Engineer: What surface of the target does this nanobody cover?

Analyst: A mostly helical patch and an adjoining loop on an archaeal PIN domain ribonuclease of the VapC toxin family. Every structure and outcome here is a computed view of the interface, not a laboratory measurement.

Engineer: The target sequence is: MRFLDANIFIYAYYKPKRELTEEQKIMKERAKEIVRRINDGEEVITTVVHISEVCNILKRAMKLHDLQTFLIGLYSMDNVKIVDVSENLYFTAIGLMDEFKLDPNDCLAVLVMEKESINEIYTFDKGFDNVSWIKRLP

The starting nanobody is: QVQLVESGGGLVRTGGSLRLSCAASGSVSRISLFKWYRQAPGLQREWIATITSNGKTLYASSVEGRFTGSRENEETVYLYLNNLEPEDTAVYYCEVIEAFIFVSYWGQGTQVTVSS

Predicted structure:
Amino acid sequence: MRFLDANIFIYAYYKPKRELTEEQKIMKERAKEIVRRINDGEEVITTVVHISEVCNILKRAMKLHDLQTFLIGLYSMDNVKIVDVSENLYFTAIGLMDEFKLDPNDCLAVLVMEKESINEIYTFDKGFDNVSWIKRLP
Amino acid sequence: QVQLVESGGGLVRTGGSLRLSCAASGSVSRISLFKWYRQAPGLQREWIATITSNGKTLYASSVEGRFTGSRENEETVYLYLNNLEPEDTAVYYCEVIEAFIFVSYWGQGTQVTVSS
Repeated sequence: MRFLDANIFIYAYYKPKRELTEEQKIMKERAKEIVRRINDGEEVITTVVHISEVCNILKRAMKLHDLQTFLIGLYSMDNVKIVDVSENLYFTAIGLMDEFKLDPNDCLAVLVMEKESINEIYTFDKGFDNVSWIKRLP
Repeated sequence: QVQLVESGGGLVRTGGSLRLSCAASGSVSRISLFKWYRQAPGLQREWIATITSNGKTLYASSVEGRFTGSRENEETVYLYLNNLEPEDTAVYYCEVIEAFIFVSYWGQGTQVTVSS
């Protein structure tokens, strides 16, 4: 099981106005492949906070109806575990920002991965390389 | 390719009940959602319920508490219509959706008529 960061869906679905660089095209294709694997039954874990992050970005790139369809579809998959986030859990994540040099949502991902004994994350955020036991994918 | 068969509509008295069904066939393994809509004469189509492939349910406020959706199996969902009133008279439609590729399929609709 791998942790699913919000930027996988953002790279897969966001269509910027500008021409993508070759590196950006490769990243988008890798994100689409990860989405296909999840759609085909690969087990992943994320949090309600990460889903909110996806919503806040993708609402600018698609109609609200399509965003709703996507979000409800994500909740409809038994292979996608969505973890609740309490006030105390998020406060703990905030407290780790200086130690990990990560923003609060990334620290939250680290906490959930530790609790669930998960060491691999789907993300393009190189900041996770600051956490020695985490393997960043792709 | 997905095909849909809706059934269970008909004429019922005020206060009565009906069970609608939506049965999908073909390439059903990627169906994420079943949605129910209705369209009364002269009105726009109204969403009323969503049943996910894993059995989660959502309802419009206009029908919550009176209508209940359930999943029979991977291909079939039901909508139980209880305490029907004349304003529930409409054509009821099912939509099935492959959410991650934004592909949807629609049935032909089933007529529900509620008499006084």

Numbering runs sequentially along each chain, without an antibody scheme. Each trial mutates the incumbent, the best binder so far. Say we put Asn54Gly into CDR2. Gain, loss or no real change?

Analyst: Asn54 rests against target Ser76 and hydrogen-bonds to the target's Asp78 and the backbone of Tyr75 and Ser76. A predicted loss. The variant has no reliable placement, but glycine plausibly forfeits those side-chain bonds.

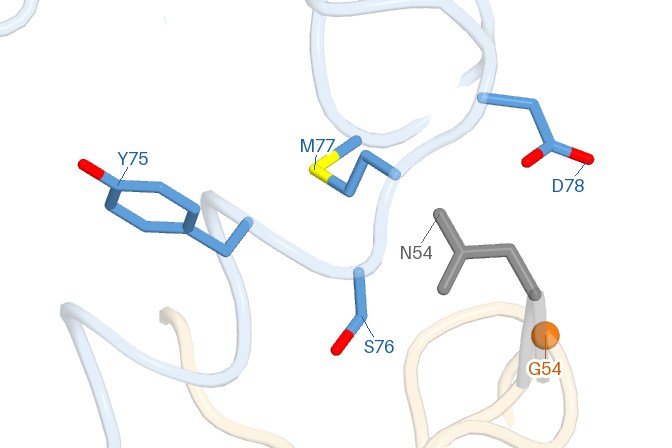
Asn54Gly near target Tyr75, Ser76 and Asp78, with the old residue gray, the new orange and the target's blue. These views use one predicted model apiece and draw its polar contacts as dashes; the text follows the consensus of the predictions, so the two can differ.

Engineer: What would you expect from Thr50Tyr+Leu58Phe?

Analyst: In CDR2, Thr50 grazes target Ile72 and Leu58 lies against it. Expect weaker binding. The pose is uncertain; two aromatic rings may crowd this spot, though neither can be blamed alone.

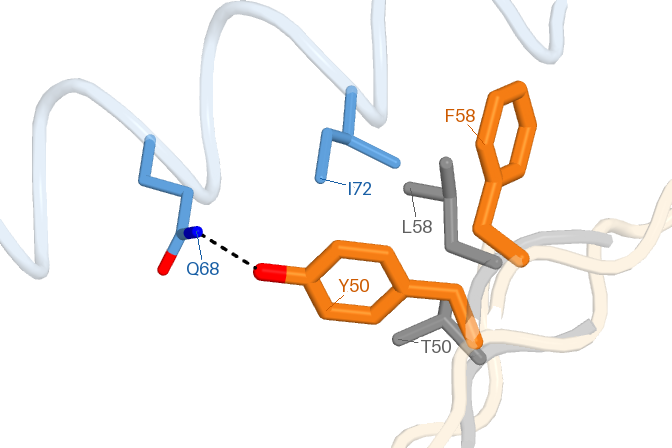
Thr50Tyr+Leu58Phe beside target Gln68 and Ile72.

Engineer: With Thr52Trp, is predicted binding increased, decreased or unchanged?

Analyst: Thr52, also in CDR2, sits against target Ser76. Decreased, by prediction. No dependable pose emerges, so I can only infer that tryptophan is too bulky here.

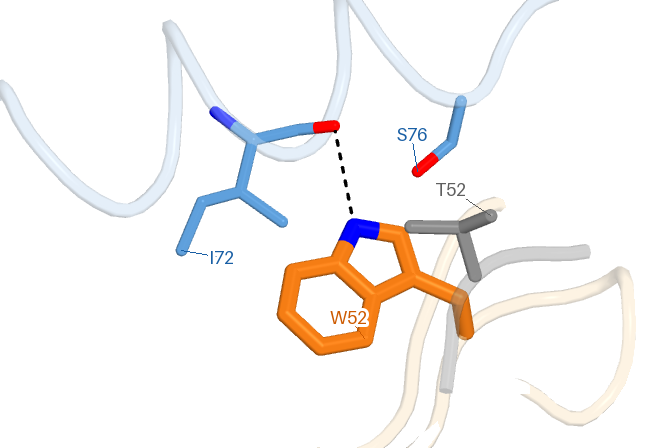
Thr52Trp beside target Ile72 and Ser76.

Engineer: Is Phe100Gln, in CDR3, predicted to bind more tightly or more loosely than the incumbent?

Analyst: Phe100 nestles among target Val35, Asn39, Phe70, Leu74 and Met77, its backbone hydrogen-bonded to target Tyr13. More loosely, the model predicts. The new contacts are unresolved, but a polar amide probably suits this largely hydrophobic pocket poorly. The starting design remains the incumbent.

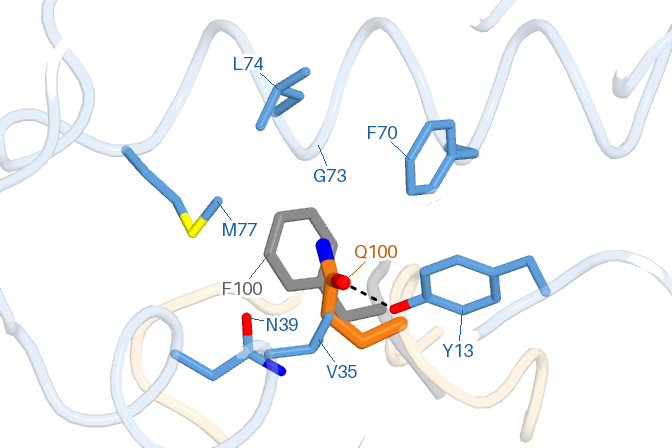
Phe100Gln among target Val35, Phe70, Leu74 and Met77.

Engineer: Is Ile31Phe+Ala99Pro expected to keep, gain or lose binding?

Analyst: Ile31 in CDR1 has no lasting contact, while Ala99 in CDR3 touches target Thr69. Expected to gain, and both mutations carry forward. Phe31 reaches target Asn39 and Met77, and Pro99 meets target Gly73. Binder Arg30 and Lys35 add hydrogen bonds, while CDR2 sheds some contacts. The aromatic ring may bury more surface and proline may stiffen the loop, but their contributions cannot be separated.

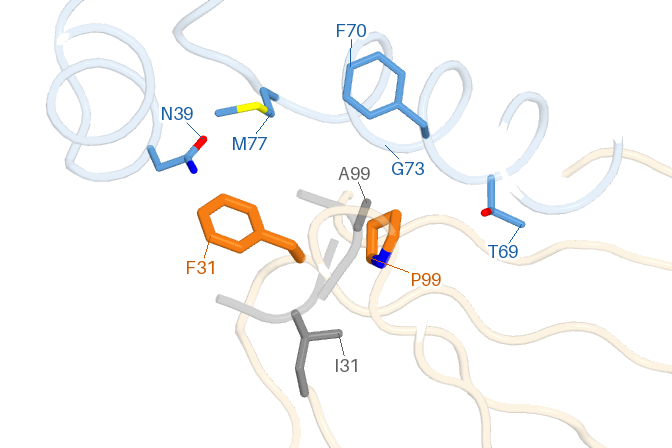
Ile31Phe+Ala99Pro with target Asn39, Thr69, Gly73 and Met77.

Engineer: In the model, does Phe100Ile tighten or loosen the complex?

Analyst: Phe100 now touches target Phe70, Gly73, Leu74 and Met77. The modelled complex tightens, making this the incumbent. Ile100 trades target Gly73 for Val35, Ile38 and Asn39, and its backbone bonds to target Tyr13. A smaller, branched hydrophobe seems to seat better. Elsewhere some hydrogen bonds go, but binder Arg30 forms a salt bridge with target Asp78, and Phe31 reaches target Gly41 and Asn79.

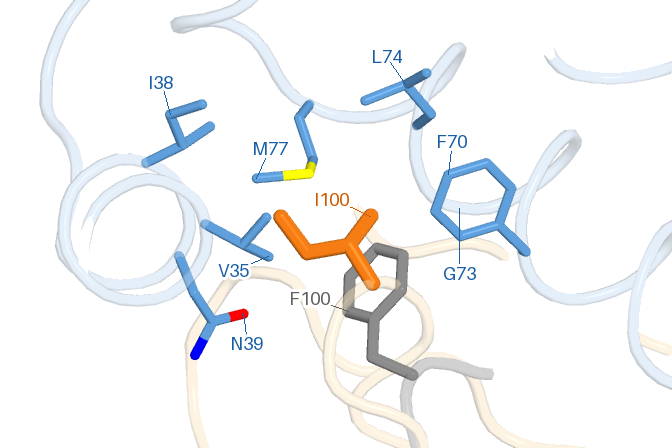
Phe100Ile among target Val35, Ile38, Phe70 and Met77.

Engineer: Say we introduce Ser53Gly+Pro99Tyr. Gain, loss or no real change?

Analyst: Ser53 in CDR2 hydrogen-bonds to the backbone of target Ser76, and Pro99 lies on target Thr69 and Gly73. A large predicted loss, with no trustworthy pose. Losing serine's hydroxyl, forcing a large ring against the helix, or both could be responsible.

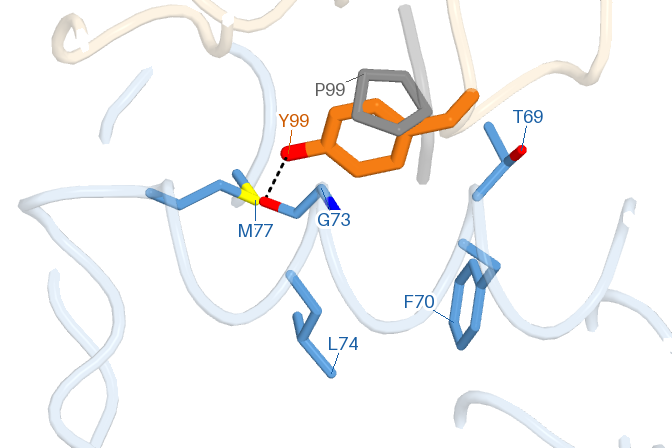
Pro99Tyr beside target Thr69, Phe70 and Gly73.

Engineer: What should I expect from Ile97Val?

Analyst: Ile97 in CDR3 contacts target Thr69. Expect roughly unchanged binding, so the incumbent stays. Valine keeps that contact, suggesting isoleucine's extra carbon matters little, although binder Lys35 stops leaning on the same threonine.

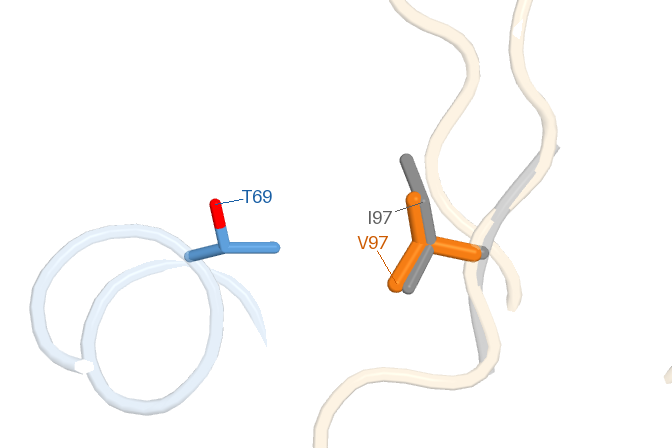
Ile97Val beside target Thr69.

Engineer: Classify the predicted effect of Asn54Tyr+Pro99Tyr+Ile100Leu+Ile101Leu on binding.

Analyst: Asn54 touches target Ser76, Pro99 covers target Thr69 and Gly73, Ile100 fills the pocket, and Ile101 meets target Asn39. Predicted binding is sharply decreased, and the placement is unclear. Pro99Tyr recurs from another large loss, making it a suspect, but it is not isolated.

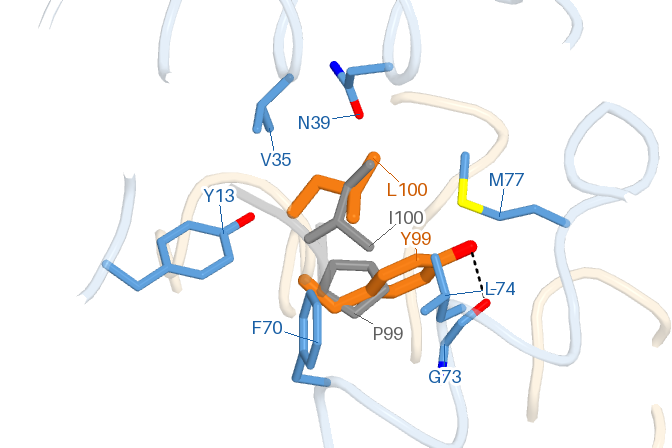
Pro99Tyr+Ile100Leu among target Tyr13, Phe70, Gly73 and Met77.

Engineer: Is Phe31Tyr+Ile100Leu+Ile101Pro+Phe102Leu expected to bind more tightly or more loosely?

Analyst: Phe31 spans target Asn39, Gly41, Met77 and Asn79. Ile100 and Ile101 sit as before, and Phe102 touches target Tyr13, Met62 and Phe70. Far more loosely, by prediction. There are no reliable contacts to explain it; proline might distort CDR3, but any of these mutations could contribute.

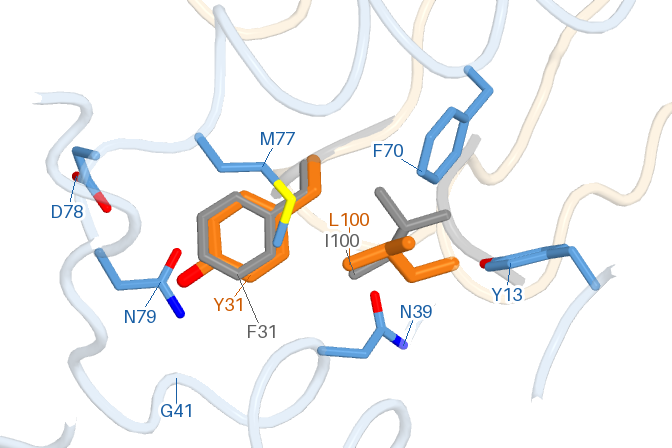
Phe31Tyr+Ile100Leu with target Asn39, Gly41, Phe70 and Met77.

Engineer: Is Phe31Tyr+Leu33Phe+Ser53Thr+Phe102Trp expected to keep, gain or lose binding?

Analyst: Phe31 and Phe102 hold the contacts just described, Leu33 in CDR1 touches target Thr69, and Ser53 bonds to target Ser76. The variant is predicted to lose heavily, without settling into a clear pose. Every replacement is larger, so crowding is plausible, though I cannot locate it.

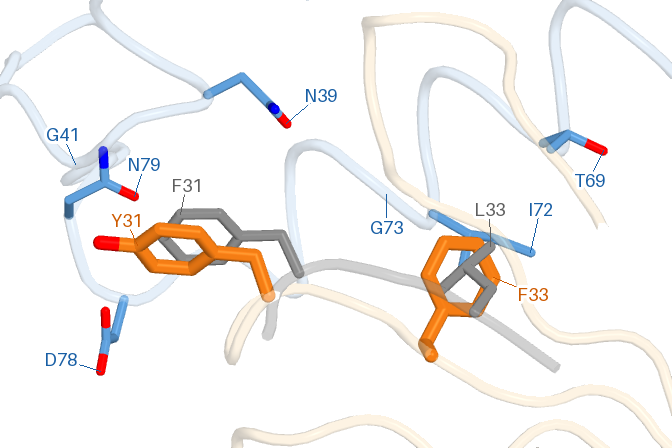
Phe31Tyr+Leu33Phe with target Asn39, Thr69, Ile72 and Asn79.

Engineer: Does Ser29Asn tighten or loosen the modelled complex?

Analyst: Ser29 in CDR1 only brushes target Asn39. The computed complex tightens, and this becomes the incumbent. Asn29 hydrogen-bonds to that residue's backbone, probably because the longer side chain spans a gap serine cannot. Binder Phe102 also picks up target Asp66.

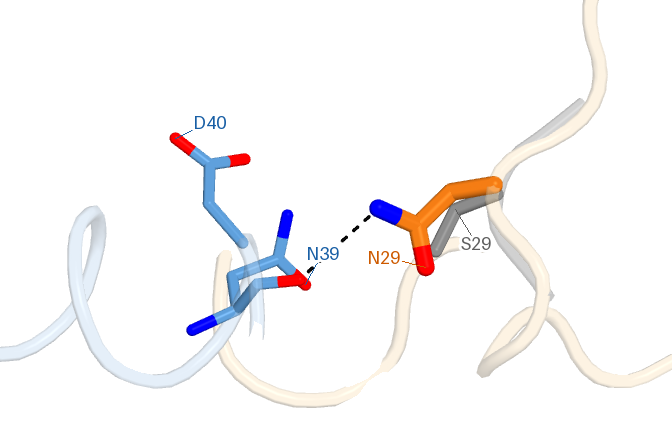
Ser29Asn beside target Asn39 and Asp40.

Engineer: Say we make Arg30Leu+Ile100Phe. Gain, loss or no real change?

Analyst: Arg30 pairs with target Asp78, while Ile100 occupies the pocket. A large predicted loss. Leu30 finds no stable partner, Phe100 misses target Val35 and Ile38, and binder Asn29 loses its hydrogen bond. Phenylalanine has already fared worse than isoleucine here, and removing the salt bridge may add to the cost.

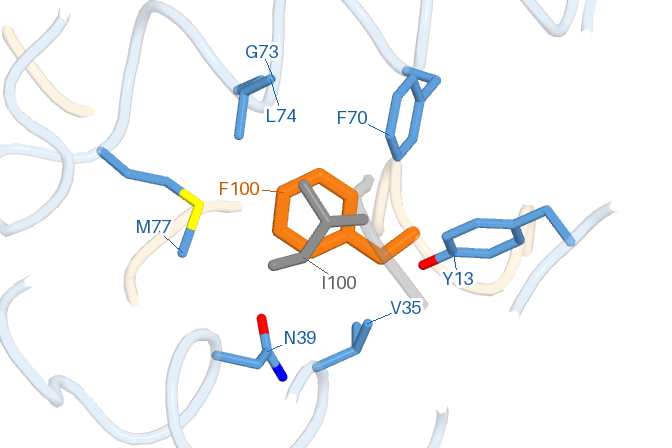
Ile100Phe among target Val35, Phe70, Gly73 and Met77.

Engineer: What would you expect from Phe102Ile?

Analyst: Phe102 lies across target Tyr13, Met62, Asp66 and Phe70. Expect much weaker binding. Of those, isoleucine retains only Tyr13, and binder Pro99 slips off target Thr69. A broad, flat ring apparently bridges this patch as a compact branch cannot.

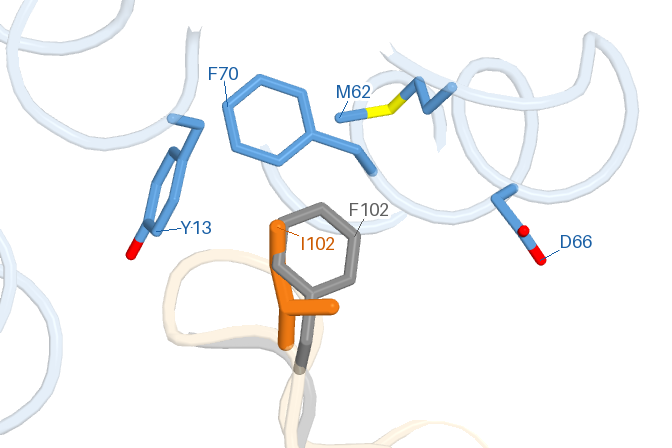
Phe102Ile with target Tyr13, Met62, Asp66 and Phe70.

Engineer: Classify Pro99Phe: increased, decreased or unchanged?

Analyst: Pro99 rests on target Thr69 and Gly73. Decreased, in the prediction. Phe99 reaches target Phe70, Gly73, Leu74 and Met77, but Ile100 loses target Ile38, and binder Asn29 and Glu98 lose their bonds to target Asn39. The ring seems to compete for its neighbour's pocket, gaining contacts at the expense of others.

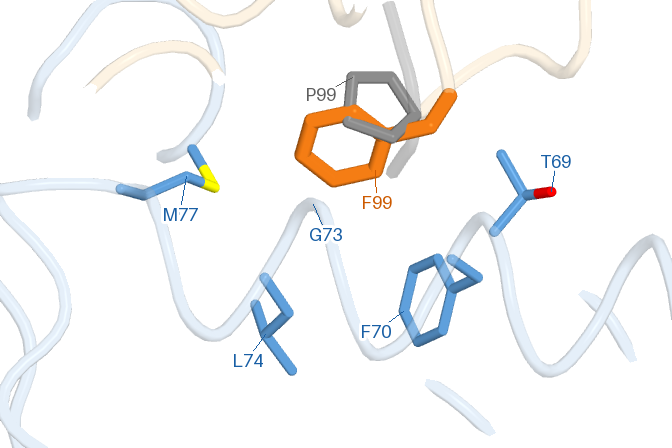
Pro99Phe beside target Phe70, Gly73, Leu74 and Met77.

Engineer: Is Val28Ile+Ile100Leu+Phe102Leu+Val103Glu predicted to be tighter or looser than the incumbent?

Analyst: Neither Val28 in CDR1 nor Val103 in CDR3 consistently touches the target; Ile100 holds the pocket and Phe102 the adjacent patch. Looser, as modelled. Ile28 and Glu103 stay unengaged. Leu100 keeps the pocket contacts except target Leu74, while Leu102 exchanges target Tyr13 and Asp66 for Thr69. Losing the ring is a plausible cause, given Phe102Ile, but is not isolated here.

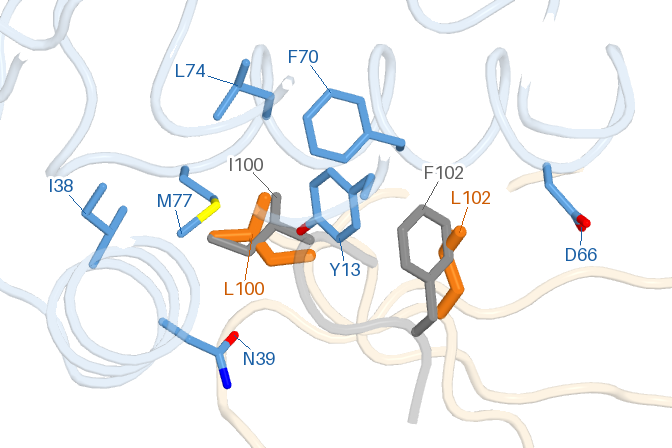
Ile100Leu+Phe102Leu with target Tyr13, Asp66, Phe70 and Leu74.

Engineer: Is Ile97Val+Glu98Asn+Ile100Leu+Ile101Met expected to keep, gain or lose binding?

Analyst: Ile97 touches target Thr69, Ile100 fills the pocket, and target Asn39 bonds to Glu98 and touches Ile101. Predicted to gain, so these mutations carry forward. Val97 and Asn98 preserve their contacts, and Leu100 again drops only target Leu74. Met101 adds target Arg36, and binder Leu33 gains target Ile72. Methionine's flexible reach may help, but the credit belongs to the combination.

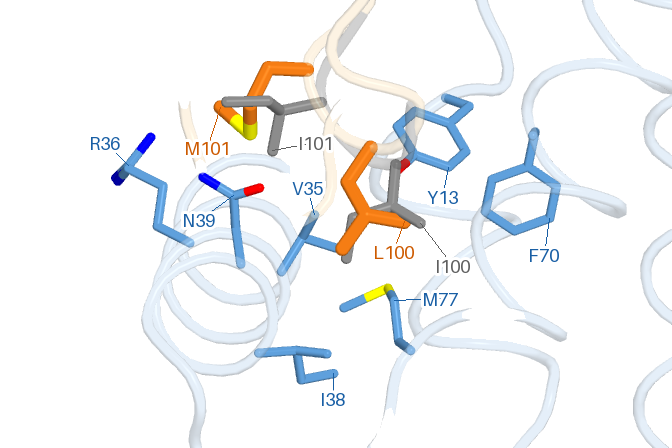
Ile100Leu+Ile101Met among target Val35, Arg36, Ile38 and Asn39.

Engineer: Which design is best overall?

Analyst: That one, predicted to bind far better than the start. It carries Ser29Asn+Ile31Phe+Ile97Val+Glu98Asn+Ala99Pro+Phe100Leu+Ile101Met.

Its sequence is: QVQLVESGGGLVRTGGSLRLSCAASGSVNRFSLFKWYRQAPGLQREWIATITSNGKTLYASSVEGRFTGSRENEETVYLYLNNLEPEDTAVYYCEVVNPLMFVSYWGQGTQVTVSS

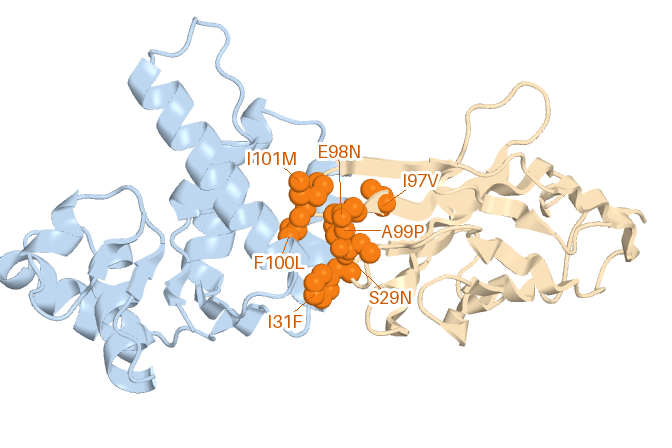
The whole final complex, with the target pale blue, the binder pale orange and side chains that differ from the start as orange spheres.

Engineer: So what does this target want from a binder?

Analyst: The predictions favor a hydrophobic CDR3 core: isoleucine or leucine at 100, against target Val35, Ile38, Phe70 and Met77, and phenylalanine at 102, across target Tyr13 and Met62. Binder Pro99, Met101 and Phe31 extend the packing, although each arrives with other mutations. At the rim, the predictions favor Asn29 bonding to the backbone of target Asn39, Arg30 pairing with target Asp78, and small polar CDR2 residues beside target Ser76.

They argue against glutamine or a return to phenylalanine at binder position 100, aromatic rings at 99, aliphatic replacements at 102, and either extra bulk or glycine at the CDR2 contacts tried.